The target was aspartate racemase from Rhodobacterales.

Target sequence: MHIGLIGGIGPAATAAYYLKLSDRCRAAGVPLDLTIVNTDIQVLACNAQAYRRDDQARVYADVITRLAASGAEVAAITSIGGSFCEDETRAMSSLPLISAFGALDDHFANQGIASVGILGTETVMQSHLYGRMEKTRTVVPDGQIAEVGQAYVETALAGRANDAQRDLFFTAGRRMVDEMGADAVVLAGTDLGLAFDGQDPGYPVIDTIDVHVDQLFLLASGALKLQDLSL

Starting nanobody, numbered sequentially along the chain: QVQLVESGGGVVQPGRSLRLSCAASGFTFSSYWMGWYRQAPGKQRELVARISTDGSRTNYADSVKGRFTISRDNSKNTMYLQMNSLKPEDTAVYYCAARSTAYSSTFQSYWGQGTQVTVSS

Folding the sequences together gives this model.
Amino acid sequence: MHIGLIGGIGPAATAAYYLKLSDRCRAAGVPLDLTIVNTDIQVLACNAQAYRRDDQARVYADVITRLAASGAEVAAITSIGGSFCEDETRAMSSLPLISAFGALDDHFANQGIASVGILGTETVMQSHLYGRMEKTRTVVPDGQIAEVGQAYVETALAGRANDAQRDLFFTAGRRMVDEMGADAVVLAGTDLGLAFDGQDPGYPVIDTIDVHVDQLFLLASGALKLQDLSL
Amino acid sequence: QVQLVESGGGVVQPGRSLRLSCAASGFTFSSYWMGWYRQAPGKQRELVARISTDGSRTNYADSVKGRFTISRDNSKNTMYLQMNSLKPEDTAVYYCAARSTAYSSTFQSYWGQGTQVTVSS
């Protein structure tokens, strides 16, 4: 299946999707048919800040029209924070939209995980964006949202986490697991992997991008059929 | 090949005890968080108890606190659930689960086939 990505929102996230999807296809001996259409991150930033769902959905719908014209059969948004308007985008879209939240819900149901803690930007955690998962309950590190969100932004800007930032993420995640009923912690940002890569925080951690890319890979390879998804 | 094999289920009267075991093979047991889940007929699967890789942290569902005790023996690749003061509402299929705590791009979680526990007079 030809995969279409809405990219550039942020560019690092889009690059991560491309590399992760490419690596999976290469390891499986599956040809990757992929189109990426870049967009302006400043347009997303403004629409997300003002919560202009319809305006952002129109931006995505125009991109999806271009993806469809190049032969893409599905579309995915490569921005977790930019997914705030998925319902509006799906209503305007000329392609099926493969949601990161749908992919996470399916993954957690298959794994028997009913509750997860969220680490992300202040906006992602405060807005309860991951509450779009219909089967999976979410918690956030209440009382620490601003501190965790700031540490995430600093980690993203630096391209690495220092020890204090890593400790903050790990202890916030542990609190959600030990005190708030989370069965695992979800990384709700491209750059949180920088803090967790090669580490063992002592509780299960799932990267949203890896789960989303896994579903896109299964579609690309034909191992998963579009009709088997709840869109 | 990864396997989780539950044992120790059965039919018991209310107020009695059972001990469940989960024998693990095909993965590094000491690197996995372990848990017991149960599913009653017509109900969703729910967490009963979970235990960290070294056994130092445990969590219990409110309905079983003070009655059930989870434990693990990493030298035997085995997890246990001691179930005391059993009630009819504890009737369910009990599942063993294993979840990796080492962060990687591939999340690993495994399930057993389940063992039936029936509490009735």

Nothing here was measured: structures and binding outcomes alike are computational predictions.

## Round 1: Positions 50 and 59

When Arg50→Met + Asn59→Thr was applied to the binder, predicted binding weakened. In CDR2, Arg50 had formed a salt bridge with target Asp183 and hydrogen bonds to the backbone of Val177 and Ala182, while Asn59 bonded to target Asp178's backbone. The variant could not be placed reliably. Methionine lacks arginine's polar chemistry, though either substitution could have been responsible.

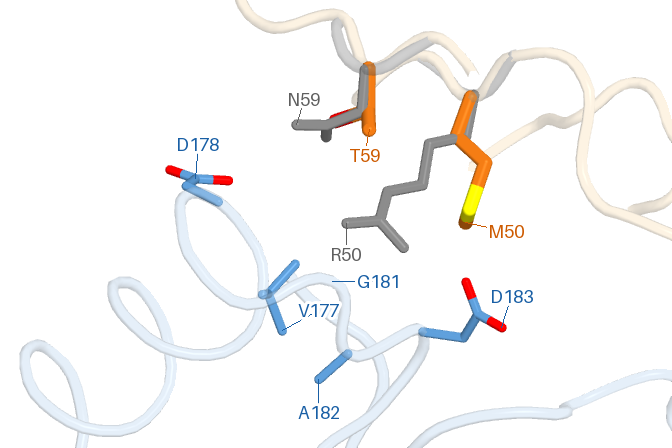
Arg50→Met + Asn59→Thr overlaid on the earlier pose near target Asp178 and Asp183, with old side chains gray, new ones orange and target residues blue. The close-ups each come from a single predicted structure, whose polar contacts are dashed; the text counts only contacts that most of the models share.

## Round 2: Positions 33 and 109

With Trp33→Phe + Ser109→Thr, the nanobody was predicted to bind far better, and this design became the incumbent. Phe33 kept tryptophan's contacts with target Val177 and Pro204 but lost Tyr203. Thr109 retained serine's hydrogen bond to target Gln111 and added others involving each residue's backbone. Its branched side chain may have steadied CDR3, but neither substitution was tested alone.

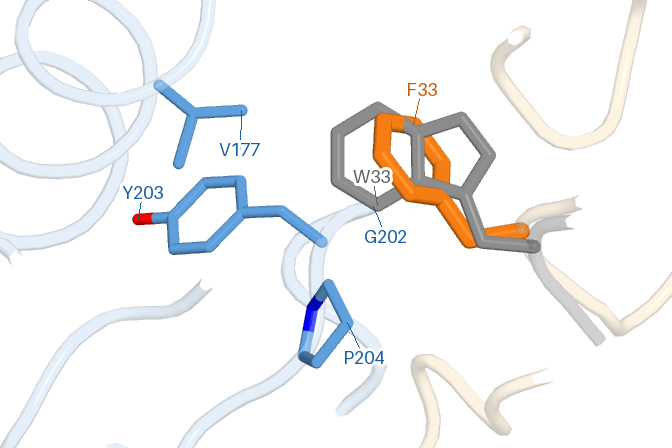
Trp33→Phe beside target Val177, Tyr203 and Pro204.

## Round 3: Position 109

Thr109→Arg sent predicted binding sharply down. Threonine had nestled against target Gln111, whereas the arginine variant had no dependable placement. A long, charged side chain probably suited this close polar contact poorly.

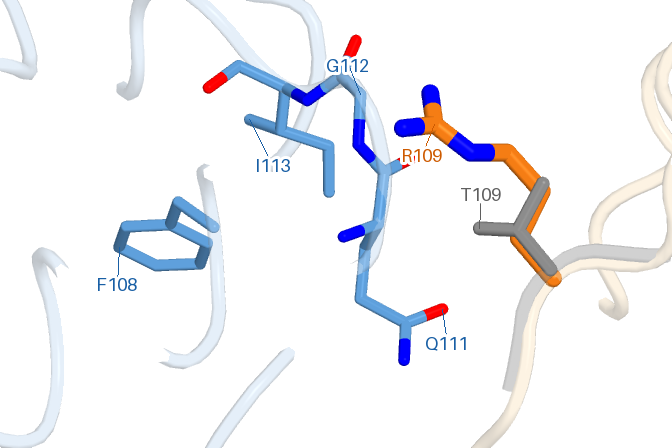
Thr109→Arg overlaid on the earlier pose near target Phe108 and Gln111.

## Round 4: Position 105

Ser105→Arg made the nanobody a stronger predicted binder and was carried forward. Serine had only grazed target Asp210. Arginine formed salt bridges with Asp197 and Asp210, plus a main-chain hydrogen bond with Asp207, apparently outweighing the positive charge of target Lys20 nearby. Binder Tyr103 and Thr106 also gained contact with target Ile206, and binder Phe107 with target Ala184.

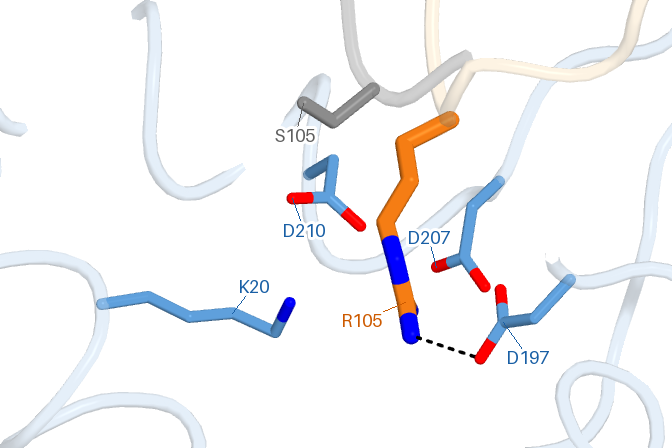
Ser105→Arg among target Lys20, Asp197, Asp207 and Asp210.

## Round 5: Positions 57 and 107

Relative to the incumbent, Arg57→Asp + Phe107→His was expected to bind far worse. Arg57 had paired with target Asp178, and Phe107 had rested on target Ile113, Ala184, Pro204, Val205 and Ile206. No convincing complex emerged. Repulsion between aspartates and a polar ring on a hydrophobic patch were both plausible causes.

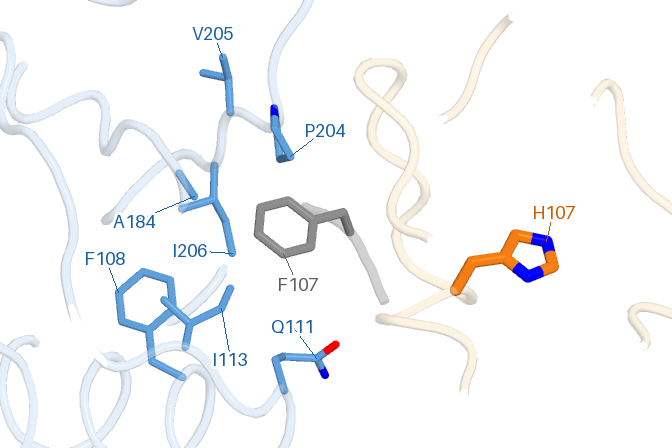
Binder Phe107→His overlaid on the earlier pose near target Ile113, Pro204 and Ile206.

## Round 6: Position 107

Once Phe107→Trp was made, modelled recognition of the target deteriorated badly. The larger ring leaned on target His107 and Gln111, losing contact with Ala184 and Val205, and a backbone hydrogen bond to His107 disappeared. Binder Arg105 also lost its bridge to target Asp197, suggesting that the extra bulk disturbed the loop.

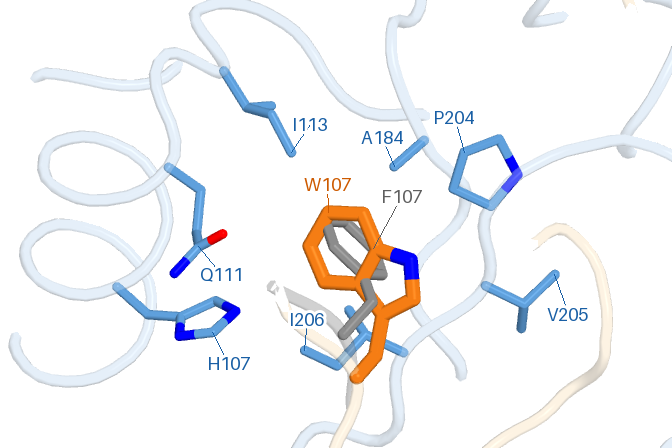
Binder Phe107→Trp among target His107, Gln111, Ala184 and Val205.

## Round 7: Positions 50 and 99

When Arg50→Phe + Arg99→Gly was applied, predicted binding weakened greatly. Arg99 had bonded to target Gln111's backbone and lain against Ile113 and Pro204. Glycine offers no such reach, and phenylalanine cannot replace Arg50's bridge to target Asp183. Either loss could have mattered, and the variant's position remained uncertain.

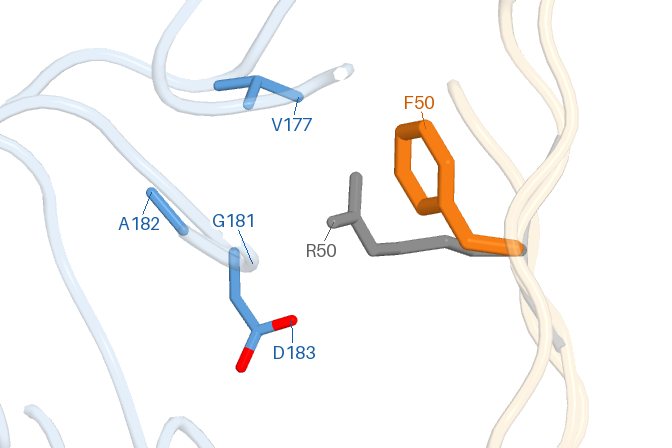
Arg50→Phe overlaid on the earlier pose near target Val177, Ala182 and Asp183.

## Round 8: Positions 99 and 103

With Arg99→Val + Tyr103→His, the nanobody was predicted to bind far worse. Tyr103 had fitted against target Leu187, Phe196, Asp197, Val205 and Ile206. No trustworthy arrangement was found. Histidine may have underfilled that largely hydrophobic site, while valine's side chain cannot supply Arg99's hydrogen bond.

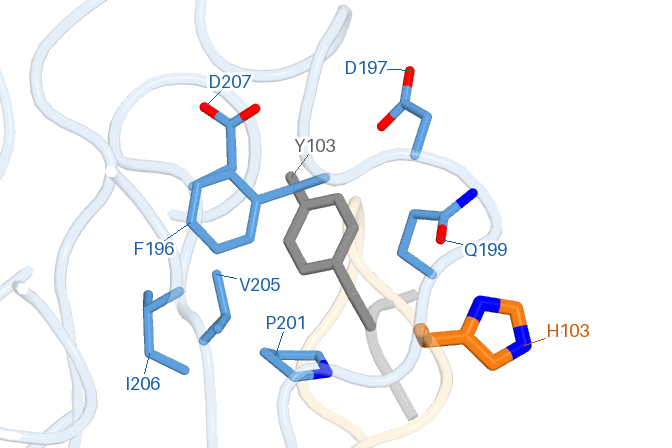
Tyr103→His near target Phe196, Val205 and Ile206.

## Round 9: Position 109

For Thr109→Val, computed binding fell steeply, with no reliable placement on the target. Valine has nearly threonine's shape but carries a methyl in place of the hydroxyl, pointing to hydrogen bonding with target Gln111 as the missing ingredient.

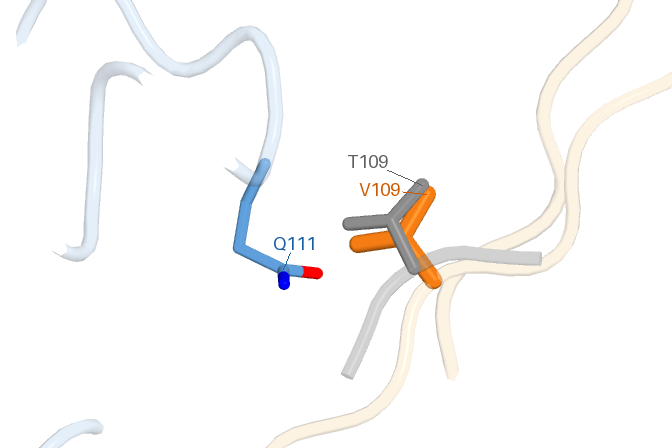
Thr109→Val beside target Gln111.

## Round 10: Positions 50 and 57

Arg50→Glu + Arg57→Asn rendered the nanobody a far weaker predicted binder. The arginines had paired with target Asp183 and Asp178, respectively. The new geometry was uncertain, but reversing one charge and removing the other probably spoiled the match with this acidic stretch.

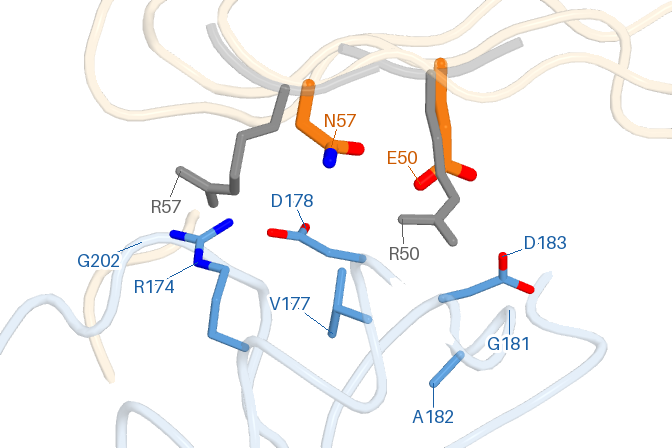
Arg50→Glu + Arg57→Asn near target Arg174, Asp178 and Asp183.

## Round 11: Position 107

Compared with the incumbent, Phe107→Tyr was expected to bind much worse, and no credible complex resulted. Tyrosine adds only a hydroxyl, so the hydrophobic patch around target Ile113 and Ile206 may have offered that group neither room nor a partner.

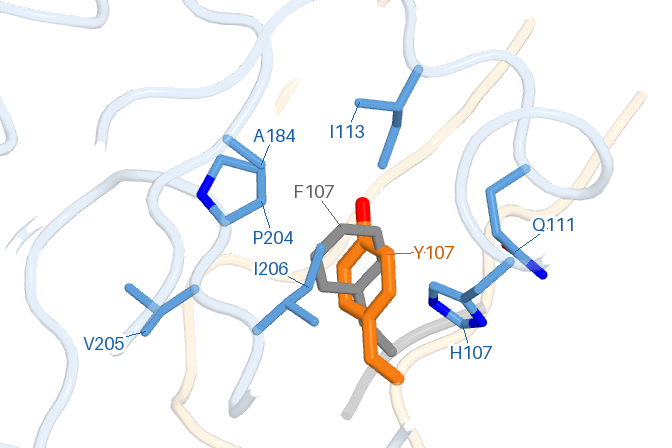
Binder Phe107→Tyr near target Ile113, Ala184 and Ile206.

## Round 12: Position 99

After Arg99→Lys, modelled recognition deteriorated severely. Yet lysine kept the bond to target Gln111's backbone and the contacts with Ile113 and Pro204, while binder Tyr37 gained a hydrogen bond to target Gly112. The contacts did not explain this result.

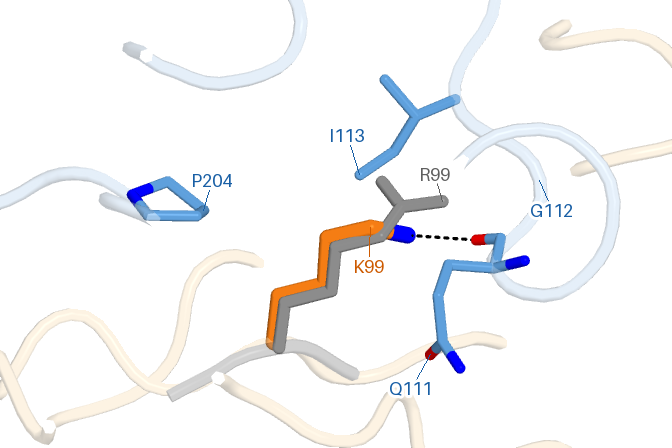
Arg99→Lys beside target Gln111, Ile113 and Pro204.

## Round 13: Positions 105 and 108

Applying Arg105→Trp + Gln108→Leu greatly weakened predicted binding. Tryptophan lacks the charge that had engaged target Asp197 and Asp210, and leucine lacks the amide of Gln108, which had bonded to target Gln111. The variant could not be positioned with confidence, and either change might have contributed.

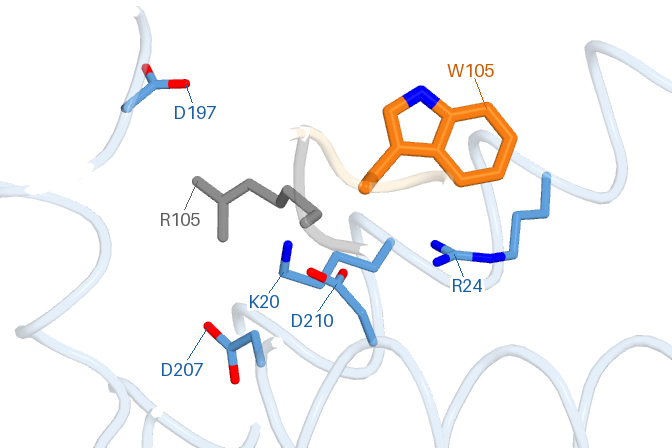
Arg105→Trp near target Lys20, Asp197 and Asp210.

## Round 14: Positions 102 and 109

With Ala102→Pro + Thr109→Ser, the nanobody was predicted to bind far worse, and its placement was unresolved. Ala102 had merely brushed target Gln199 and Asp200, but proline could have distorted the loop. Returning to serine might also have loosened the hydrogen bonding around target Gln111.

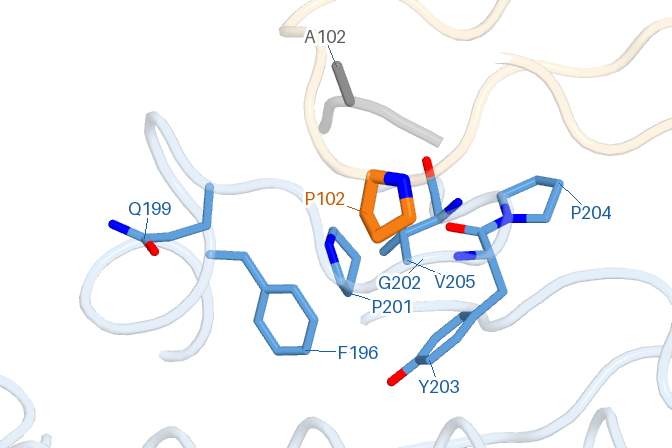
Ala102→Pro overlaid on the earlier pose near target Gln199, Pro201 and Tyr203.

## Round 15: Positions 33 and 57

Phe33→Ile + Arg57→Tyr brought a large drop in computed binding. In the incumbent, Phe33 touched target Val177, Tyr203 and Pro204; isoleucine reached only Pro204. Tyr57 still lay against target Asp178, but without arginine's salt bridge or its bond to Gly202's backbone. Both losses plausibly contributed.

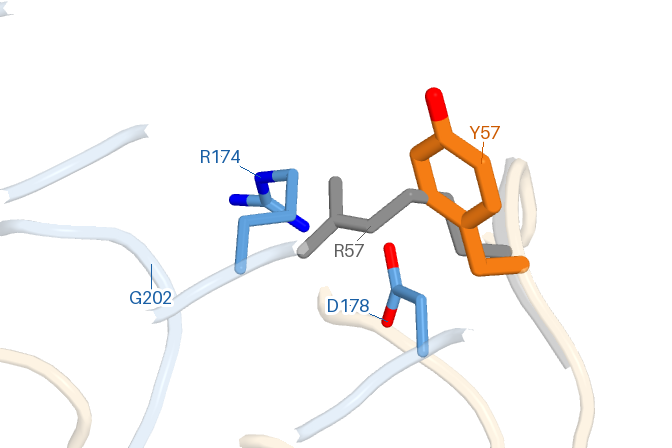
Arg57→Tyr beside target Arg174, Asp178 and Gly202.

## Round 16: Positions 57 and 103

Arg57→Lys + Tyr103→Met left the nanobody a much weaker predicted binder, with no well-defined complex. Lysine preserved the charge but perhaps could not span target Asp178 and Gly202 as arginine had. Flexible methionine may likewise have replaced tyrosine's flat ring poorly against target Phe196.

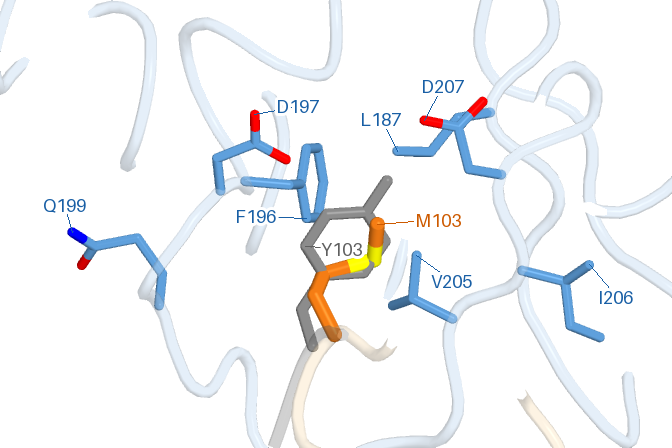
Tyr103→Met among target Leu187, Phe196 and Val205.

## Round 17: Position 99

Relative to the incumbent, Arg99→Gln was expected to bind worse. Glutamine kept the bond to target Gln111's backbone but lost contact with Ile113 and Pro204. Binder Arg50 also shifted its backbone partners from target Val177 and Ala182 to Asp183. Lost packing could not be the whole story at position 99, since lysine had preserved it and fared worse still.

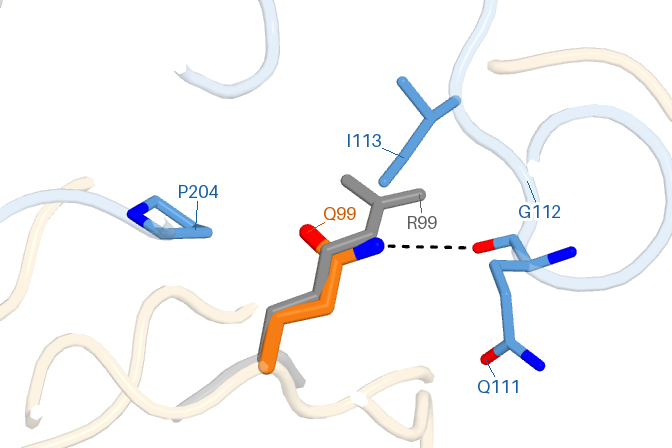
Arg99→Gln beside target Gln111, Ile113 and Pro204.

## What the predictions favored

The best design carried Trp33→Phe + Ser105→Arg + Ser109→Thr. It was predicted to bind far better than the starting nanobody, with moderate confidence in the modelled interface.

Final sequence: QVQLVESGGGVVQPGRSLRLSCAASGFTFSSYFMGWYRQAPGKQRELVARISTDGSRTNYADSVKGRFTISRDNSKNTMYLQMNSLKPEDTAVYYCAARSTAYSRTFQTYWGQGTQVTVSS

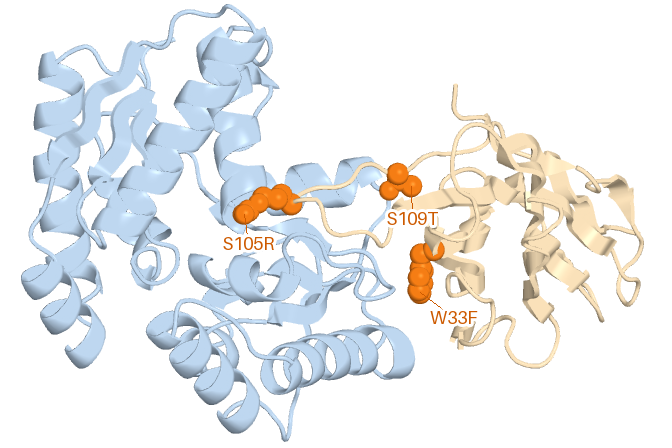
The final complex, with the target pale blue, the binder pale orange and side chains changed from the start as orange spheres.

The predictions favored a binder with aromatic contacts flanked by positive charge. Phe33, Tyr103 and Phe107 covered the target's hydrophobic surface around Pro204, Val205 and Ile206. Position 107 was particularly selective, tolerating neither a larger ring nor an added hydroxyl.

Arginines at binder positions 50, 57 and 105 met the target's aspartates, although only position 105 was tested alone. Around target Gln111, the preference was for small, hydroxyl-bearing threonine at 109 and for arginine at 99, where even lysine fell well short. By these predictions, the changes to avoid were removing or reversing the arginines' charges, adding bulk or polarity at 107, and putting a nonpolar or long, charged side chain at 109.